# Side-chain replacements in a nanobody against glutathione S-transferase P 1

The target is the GST C-terminal domain of glutathione S-transferase P 1 from Bufo bufo.

Target sequence: NPREASLIDMVNDGVEDLRLKYLKMIYQNYENGKDDYVKALPTNLGHFERLLASNNEGKGFVVGAHISFADYNLVDLLHNHLVLAPDCLSGFPLLCAYVKRISSRPKLEAYLSSDAHKKRPI

Starting nanobody, numbered sequentially rather than by an antibody scheme: EVQLVESGGGLVQPGGSLRLSCAASGFRFSRALMSWVRQAPGKGLEWIGRIWMRLGTPYNPSLQSLVTISRDNSKNTLYLQMNSLRAEDTATYYCARIDQYEIDNVYWGQGTTVTVSS

The two are predicted to dock like this:
């Protein structure tokens, strides 16, 4: 589905944009920049909450009806931010449920091992 | 068409090092979700690690101290650096591209064989 593929790319780009800001703060300005970064976090997380809400009322995946790398990428980002600020998702109930839901699935590497085994040429 | 061609395999002594290459074509390499997977003789597939853009590179914990995955987007080439090789690292090593839109869909190279022999 080309429309869903474009949306997946857009979500992945947005996740990478926030990840870059996070990495710059961590490696270049942690001591003096952490409090400001965390204070600004609700604006950035709000974008993802609204995006999730627009798909199956936030009860499914971030795009479409099937899991994609956008879901794994976003959840990885959210885990990093929960380490930084454990309460950062308290105002975002859809993201909070989403993290738990996606994290309960097999990791991406399990797909690689299982899928490759099933599809190996004889 | 997606093409993945591994190279750099061969015979290496225990304790040695080897760098494998995967030449990629037929897709936008710079944004691709890529992985290395190996299969020892008579064994199942074993995931080594995964790389995507600036995302951290997760590795199989049992191999993390032995391997490094990198890429060169200007050459459309994925690399696997292996150090301190042991006999149990003897395997066929595969480059894989995971379809980021449908993660169950994986494209495989033909593999390159590494033999670690004393």
């Amino acid at each position: 589905n080309p429309r869903e593929a474009s949306l997946i790319d857009m979500v992945n780009d947005g996740v990478e944009d926030l990840r870059l800001k996070y990495l710059k703060m961590i490696y270049q300005n942690y001591e003096n920049g952490k409090d400001d970064y965390v204070k600004a976090l609700p604006t950035n997380l709000g974008h993802f909450e609204r995006l999730l809400a627009s798909n199956n009322e936030g009860k499914g995946f971030v795009v479409g009806a099937h899991i994609s790398f956008a879901d794994y990428n976003l959840v990885d980002l959210l885990h990093n931010h929960l380490v930084l600020a454990p309460d950062c998702l308290s105002g975002f109930p859809l993201l909070c449920a989403y993290v738990k839901r996606i994290s309960s699935r097999p990791k991406l590497e399990a797909y690689l091992s299982s899928d490759a085994h099933k599809k190996r040429p004889i | 068409e997606v093409q993945l061609v591994e190279s750099g395999g061969g015979l290496v002594q225990p304790g040695g090092s080897l760098r494998l290459s995967c030449a990629a074509s037929g897709f936008r390499f710079s944004r691709a979700l890529m992985s290395w997977v190996r299969q020892a003789p008579g064994k199942g597939l074993e995931w080594i690690g995964r790389i995507w853009m600036r995302l951290g590179t997760p590795y199989n914990p049992s191999l993390q101290s032995l391997v490094t995955i990198s890429r060169d987007n200007s050459k459309n080439t994925l690399y696997l650096q292996m150090n301190s090789l042991r006999a149990e690292d003897t395997a066929t090593y595969y480059c894989a591209r995971i379809d980021q839109y449908e993660i169950d869909n994986v494209y495989w190279g033909q593999g390159t064989t590494v033999t670690v022999s004393s």

All structures and binding effects described here are predicted by computation, and none comes from experiment.

1. The replacement N105Y, in the nanobody's CDR3, is computed to be strongly unfavorable. Asn105 has no stable contact with the target, yet with tyrosine in its place the nanobody cannot be positioned reliably. The large ring may disturb the loop, but the contacts offer no explanation. The starting design remains the template on which replacements are made.

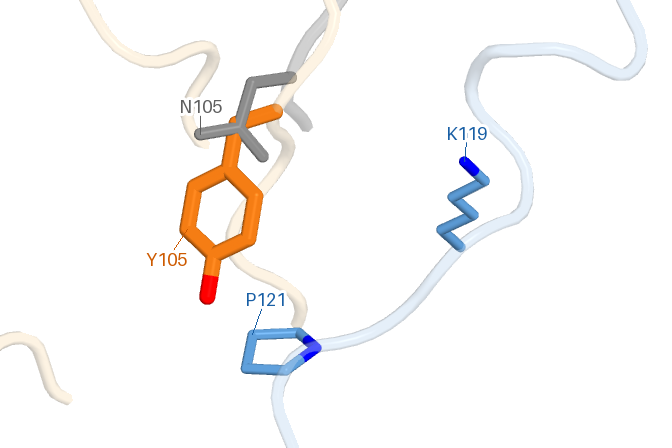
N105Y is shown with target Lys119 and Pro121, with the old side chain in gray, the new one in orange and target residues in blue. These views use one predicted model apiece and draw its polar contacts as dashes; a bond that most other predictions lack is treated as absent in the text.

2. For W52L, in CDR2, the predicted effect is negative. Trp52 lies against Asn12, Glu16 and Phe69 of the target, whereas leucine reaches only Phe69. Binder Leu33 also loses target Phe69 and binder Leu45 loses target His117, although binder Glu102 picks up target His66. The broad indole ring appears to span neighboring helices in a way the smaller leucine cannot, and Trp52 is kept.

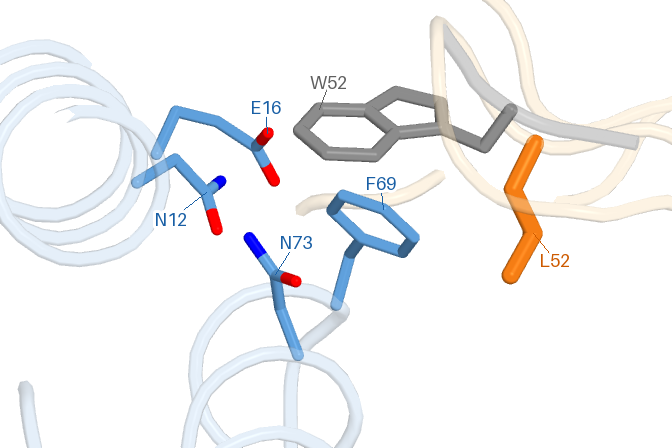
W52L is shown with target Asn12, Glu16, Phe69 and Asn73.

3. With D104W in CDR3, the variant is far inferior to the template by the score. Asp104 rests against target Tyr111, while the tryptophan variant has no dependable modelled complex. A bulky, uncharged ring may fit poorly where a small acid sat, though no specific clash can be identified. The template is unchanged.

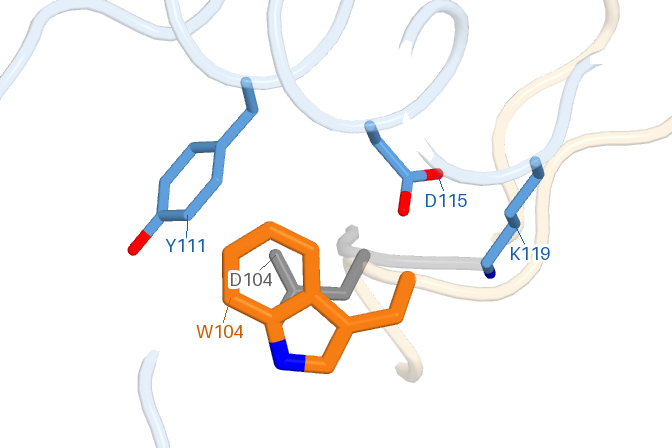
D104W is laid onto the earlier design's pose, beside target Tyr111, Asp115 and Lys119.

4. Shortening a CDR3 side chain by I103V is computed to be highly favorable. Valine touches the same target residues as isoleucine: Ile67, Ser68, Phe69, Tyr72, Leu108 and Tyr111. Elsewhere, binder Arg31 gains packing and a salt bridge with target Asp9. Both side chains are hydrophobic and beta-branched, so one plausible reading is that valine, a carbon smaller, seats more comfortably in this largely nonpolar pocket. The local contacts alone do not account for so large a gain. The Val103 variant becomes the template.

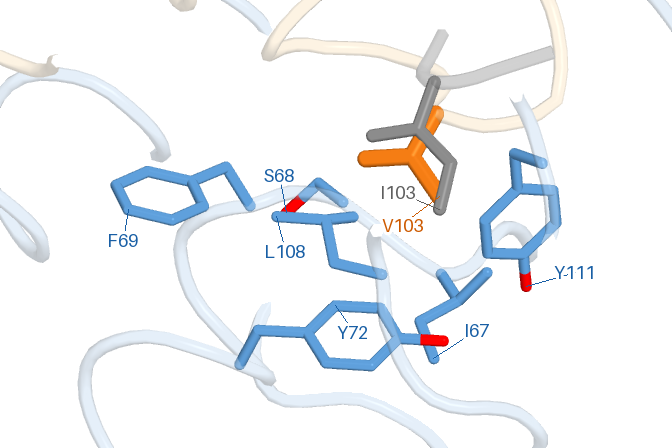
I103V is shown among target Ile67, Ser68, Phe69, Tyr72, Leu108 and Tyr111.

5. In CDR1, L33P has a strongly negative predicted effect. Proline still meets target Phe69, as leucine does, but other contacts shift. Binder Arg31 loses its salt bridge to target Asp9, and binder Trp47 and Arg50 part from target Leu112 and Leu108, respectively. New packing by binder Trp52 and Met53 evidently does not compensate. Proline restricts the backbone and lacks an amide hydrogen, so it may distort the support for the binding loops. Leu33 stays.

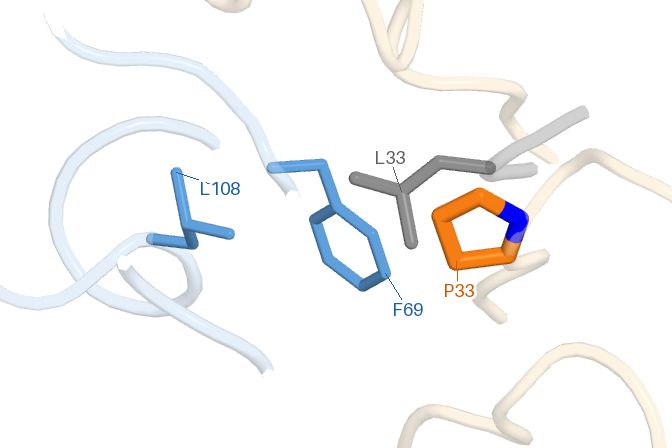
L33P is shown with target Phe69 and Leu108.

6. The CDR2 replacement R54N leaves the score essentially unchanged. Arg54 has no persistent partner on the target, and asparagine only grazes target Glu16. Binder Ile98 gains a contact with target Leu108, while binder Trp47 loses one with target Leu112. Neither side chain at position 54 seems to contribute much, and the template retains arginine.

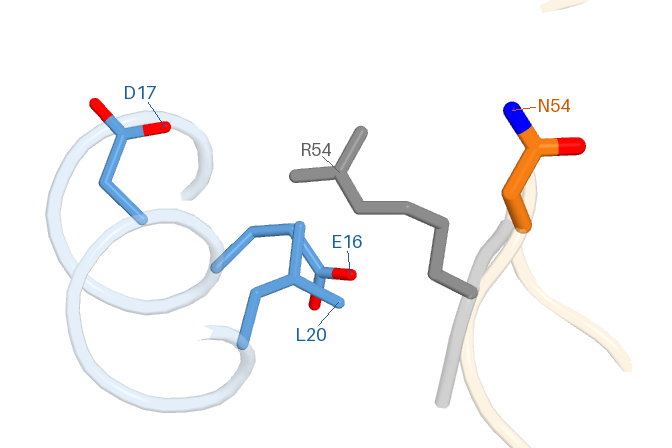
R54N is shown with target Glu16, Asp17 and Leu20.

7. Lengthening a CDR3 side chain by D104E gives a variant that is superior by the score. Glutamate preserves the packing against target Tyr111 and adds a salt bridge to target Arg105, although a bridge between binder Arg50 and target Glu109 is lost. The extra methylene group probably brings the carboxylate within reach of Arg105. Together with step 3, this suggests that the position benefits from a well-placed negative charge and not simply from greater size. Glu104 joins Val103 in the template.

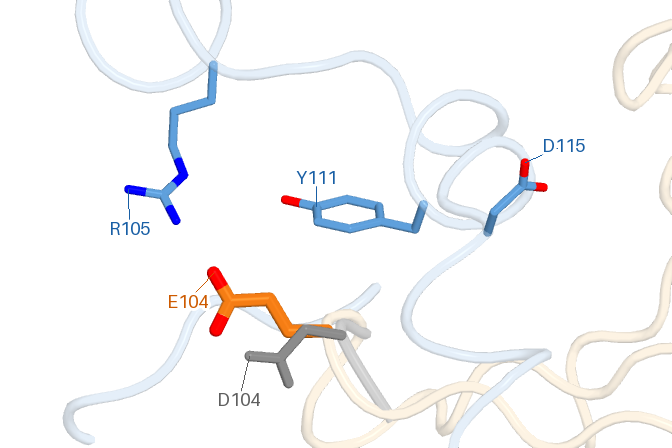
D104E is shown with target Arg105, Tyr111 and Asp115.

8. The predicted effect of R31S, in CDR1, is negative. Arg31 forms salt bridges with target Asp9 and Asp13, which lie about one turn apart on a helix. Serine makes no lasting contact, and the only gain elsewhere is between binder Leu55 and target Phe69. A short, neutral side chain presumably lacks both the reach and the charge for this acidic patch. Arg31 is retained.

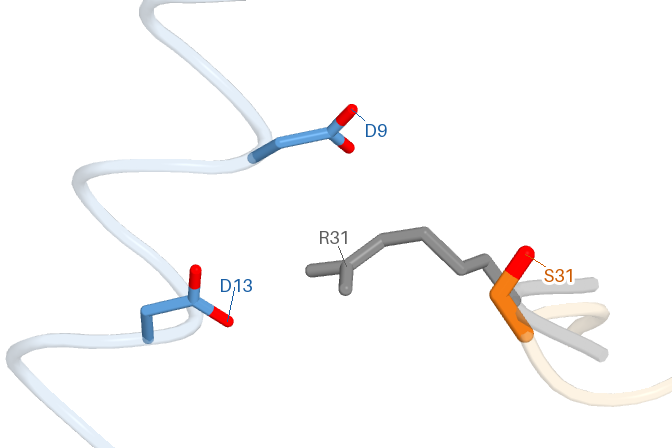
R31S is shown with target Asp9 and Asp13.

9. In CDR3, E102N is computed to be about neutral. Asparagine lies against His66, in a loop of the target, just as glutamate does. That contact apparently does not depend on a negative charge. With no clear advantage to the replacement, the template keeps Glu102.

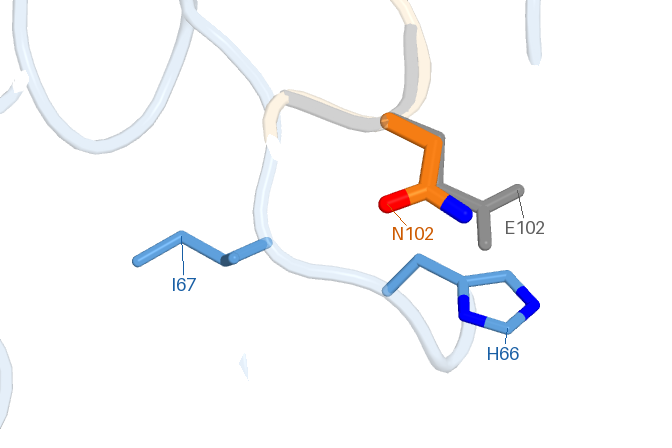
E102N is shown with target His66 and Ile67.

10. Reversing the charge at the same position, by E102R, also makes little difference to the score. Arginine maintains the packing with target His66 and adds a hydrogen bond to it. Binder Arg50 regains its salt bridge to target Glu109, and binder Glu1 touches target Ile122. Added contacts therefore need not improve a prediction, and this position seems tolerant of polar side chains whatever their charge. The replacement is not carried forward.

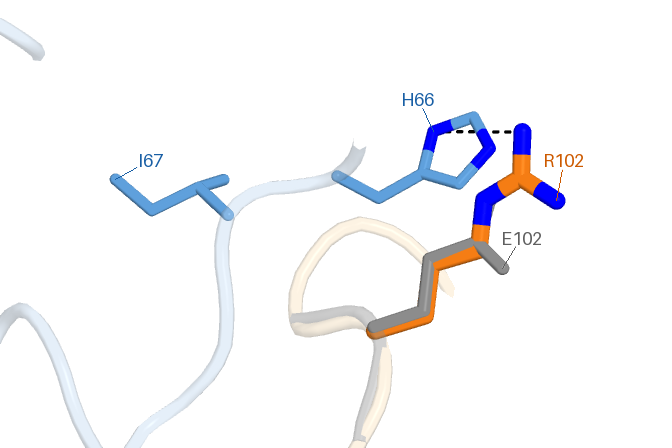
E102R is shown with target His66 and Ile67.

11. The CDR3 variant Y101D is markedly inferior by the score. Tyr101 lies along Ala5, Ile8 and Asp9 of a target helix and forms a hydrogen bond with Asp9. Aspartate still touches Ala5 and Ile8 but loses both interactions with Asp9, which instead engages binder Arg28 and Gln100. The likely cost is twofold: an aromatic surface is removed, and a negative charge is placed near an acidic residue. Tyr101 remains.

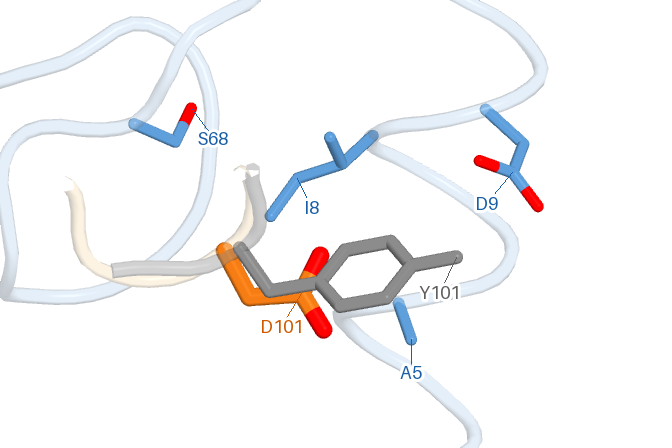
Y101D is shown with target Ala5, Ile8, Asp9 and Ser68.

12. At the adjacent CDR3 position, Q100M is computed to be unfavorable. The main-chain hydrogen bond with target Phe69 survives, and methionine adds packing against that residue. Binder Arg54 also forms a salt bridge and other contacts with target Glu16. However, binder Arg31 loses its hold on target Asp9, and binder Glu102 leaves target His66. The nonpolar side chain may gain its local contact at the price of shifting the loops. The template keeps Gln100.

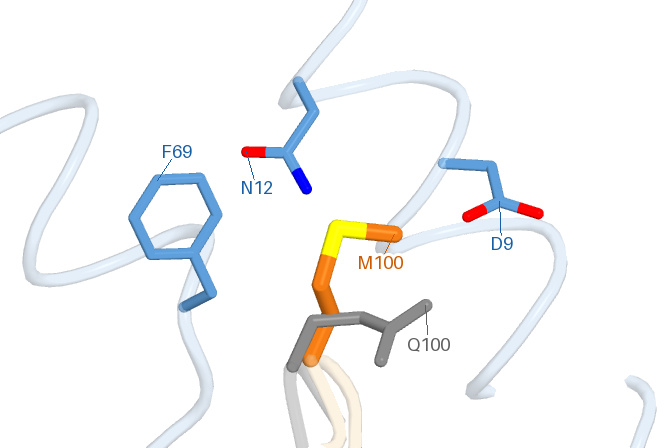
Q100M is shown with target Asp9, Asn12 and Phe69.

13. For P58K, in CDR2, the predicted effect is large and negative. Pro58 has no consistent target contact, whereas lysine forms a salt bridge with target Glu109, and new hydrogen bonds appear elsewhere. Against this, binder Arg31, Val37 and Arg50 lose their packing with target Asp9, Leu112 and Leu108, respectively. Proline may help to hold CDR2 in shape, or the new bridge may draw the nanobody into a poorer position. Pro58 is kept.

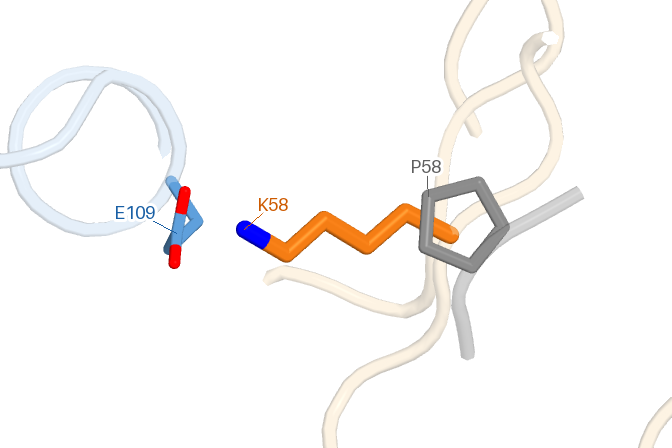
P58K is shown with target Glu109.

14. Placing proline in CDR3, by E102P, is computed to be very unfavorable. Glu102 contacts target His66 in the template, but the variant yields no trustworthy arrangement of the two proteins. Since asparagine and arginine are both tolerated here, loss of the acid is an unlikely cause. More probably, proline's ring is incompatible with the backbone shape needed between binder Tyr101 and Val103. The template stands.

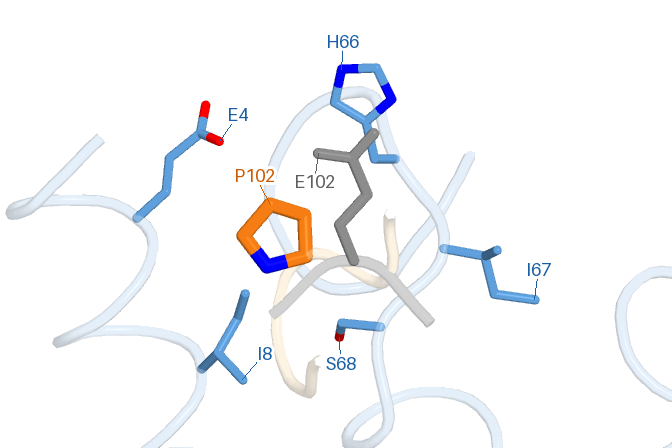
E102P is laid onto the earlier design's pose, with target Glu4, Ile8, His66, Ile67 and Ser68.

15. By the score, the CDR2 variant L55G is greatly inferior. Leu55 leans on target Arg19, whose side chain offers a nonpolar stretch before its charged tip. With glycine, the placement of the nanobody becomes uncertain. Loss of the packing surface and greater backbone freedom could both contribute, and this step cannot separate them. Leu55 is retained.

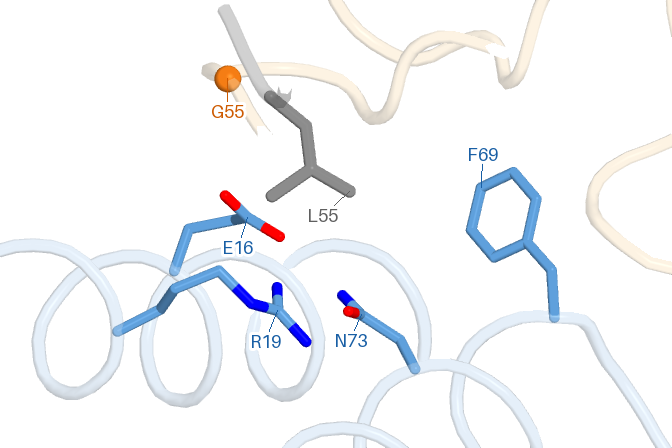
L55G is shown with target Glu16, Arg19, Phe69 and Asn73.

16. The replacement R50V, also in CDR2, has a negative predicted effect. Arg50 packs against target Leu108, while valine only brushes target Leu112. Binder Ser35 gains a contact with target Leu112, and binder Glu104 and Trp108 form hydrogen bonds with target His117. Meanwhile, binder Arg31 loses target Asp9 and binder Trp52 loses target Glu16. The long arginine side chain may help to keep the nanobody oriented toward the acidic helix, and it stays in the template.

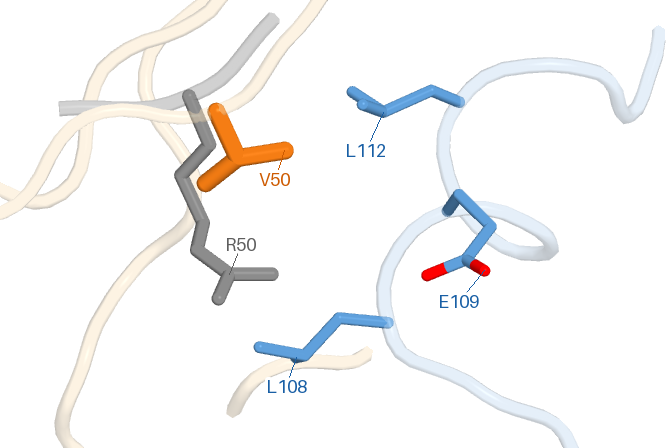
R50V is shown with target Leu108, Glu109 and Leu112.

The best design of the series carries I103V and D104E. It is far superior to the starting nanobody by the score, and its interface is predicted with confidence.

Final sequence: EVQLVESGGGLVQPGGSLRLSCAASGFRFSRALMSWVRQAPGKGLEWIGRIWMRLGTPYNPSLQSLVTISRDNSKNTLYLQMNSLRAEDTATYYCARIDQYEVENVYWGQGTTVTVSS

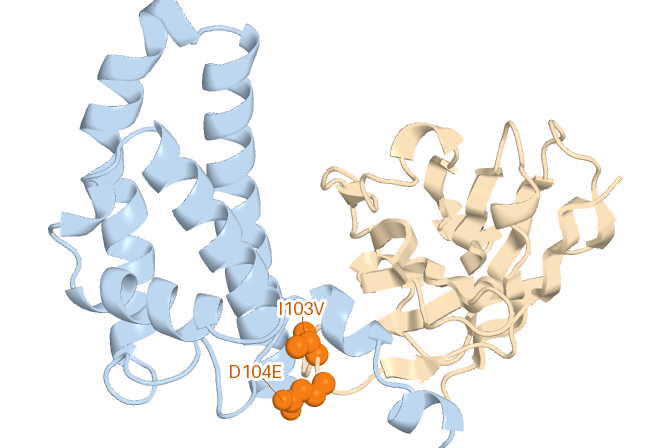
The whole final complex is shown with the target in pale blue, the nanobody in pale orange and the side chains that differ from the start as orange spheres.

Against this target, the predictions favor a CDR3 that fits closely around target Ile67, Phe69, Leu108 and Tyr111. Binder position 103 prefers compact, hydrophobic valine to isoleucine, and position 104 prefers an acid long enough to reach target Arg105. In the final model, binder Gln100 and Val103 secure this loop through main-chain hydrogen bonds with target Phe69 and Ile67, respectively.

Along the target's helical stretch from Ala5 to Arg19, the favored binder residues are a long cation at 31 for target Asp9 and Asp13, a hydrogen-bonding aromatic at 101, a broad ring at 52 and a nonpolar side chain at 55. Binder Leu33 and the long Arg50 add packing against target Phe69 and Leu108. Binder Val37, Trp47, Ile98, Val106 and Trp108 gather around target Leu112, although no replacement tests them.

Binder positions 54 and 102 accept the polar alternatives tried, without predicted gain. The predictions argue against proline at 33 or 102, glycine at 55, aspartate at 101, methionine at 100, bulky aromatics at 104 or 105, and smaller side chains at 31, 50 or 52. They also favor proline over lysine at 58, where a new salt bridge comes with losses across the rest of the interface.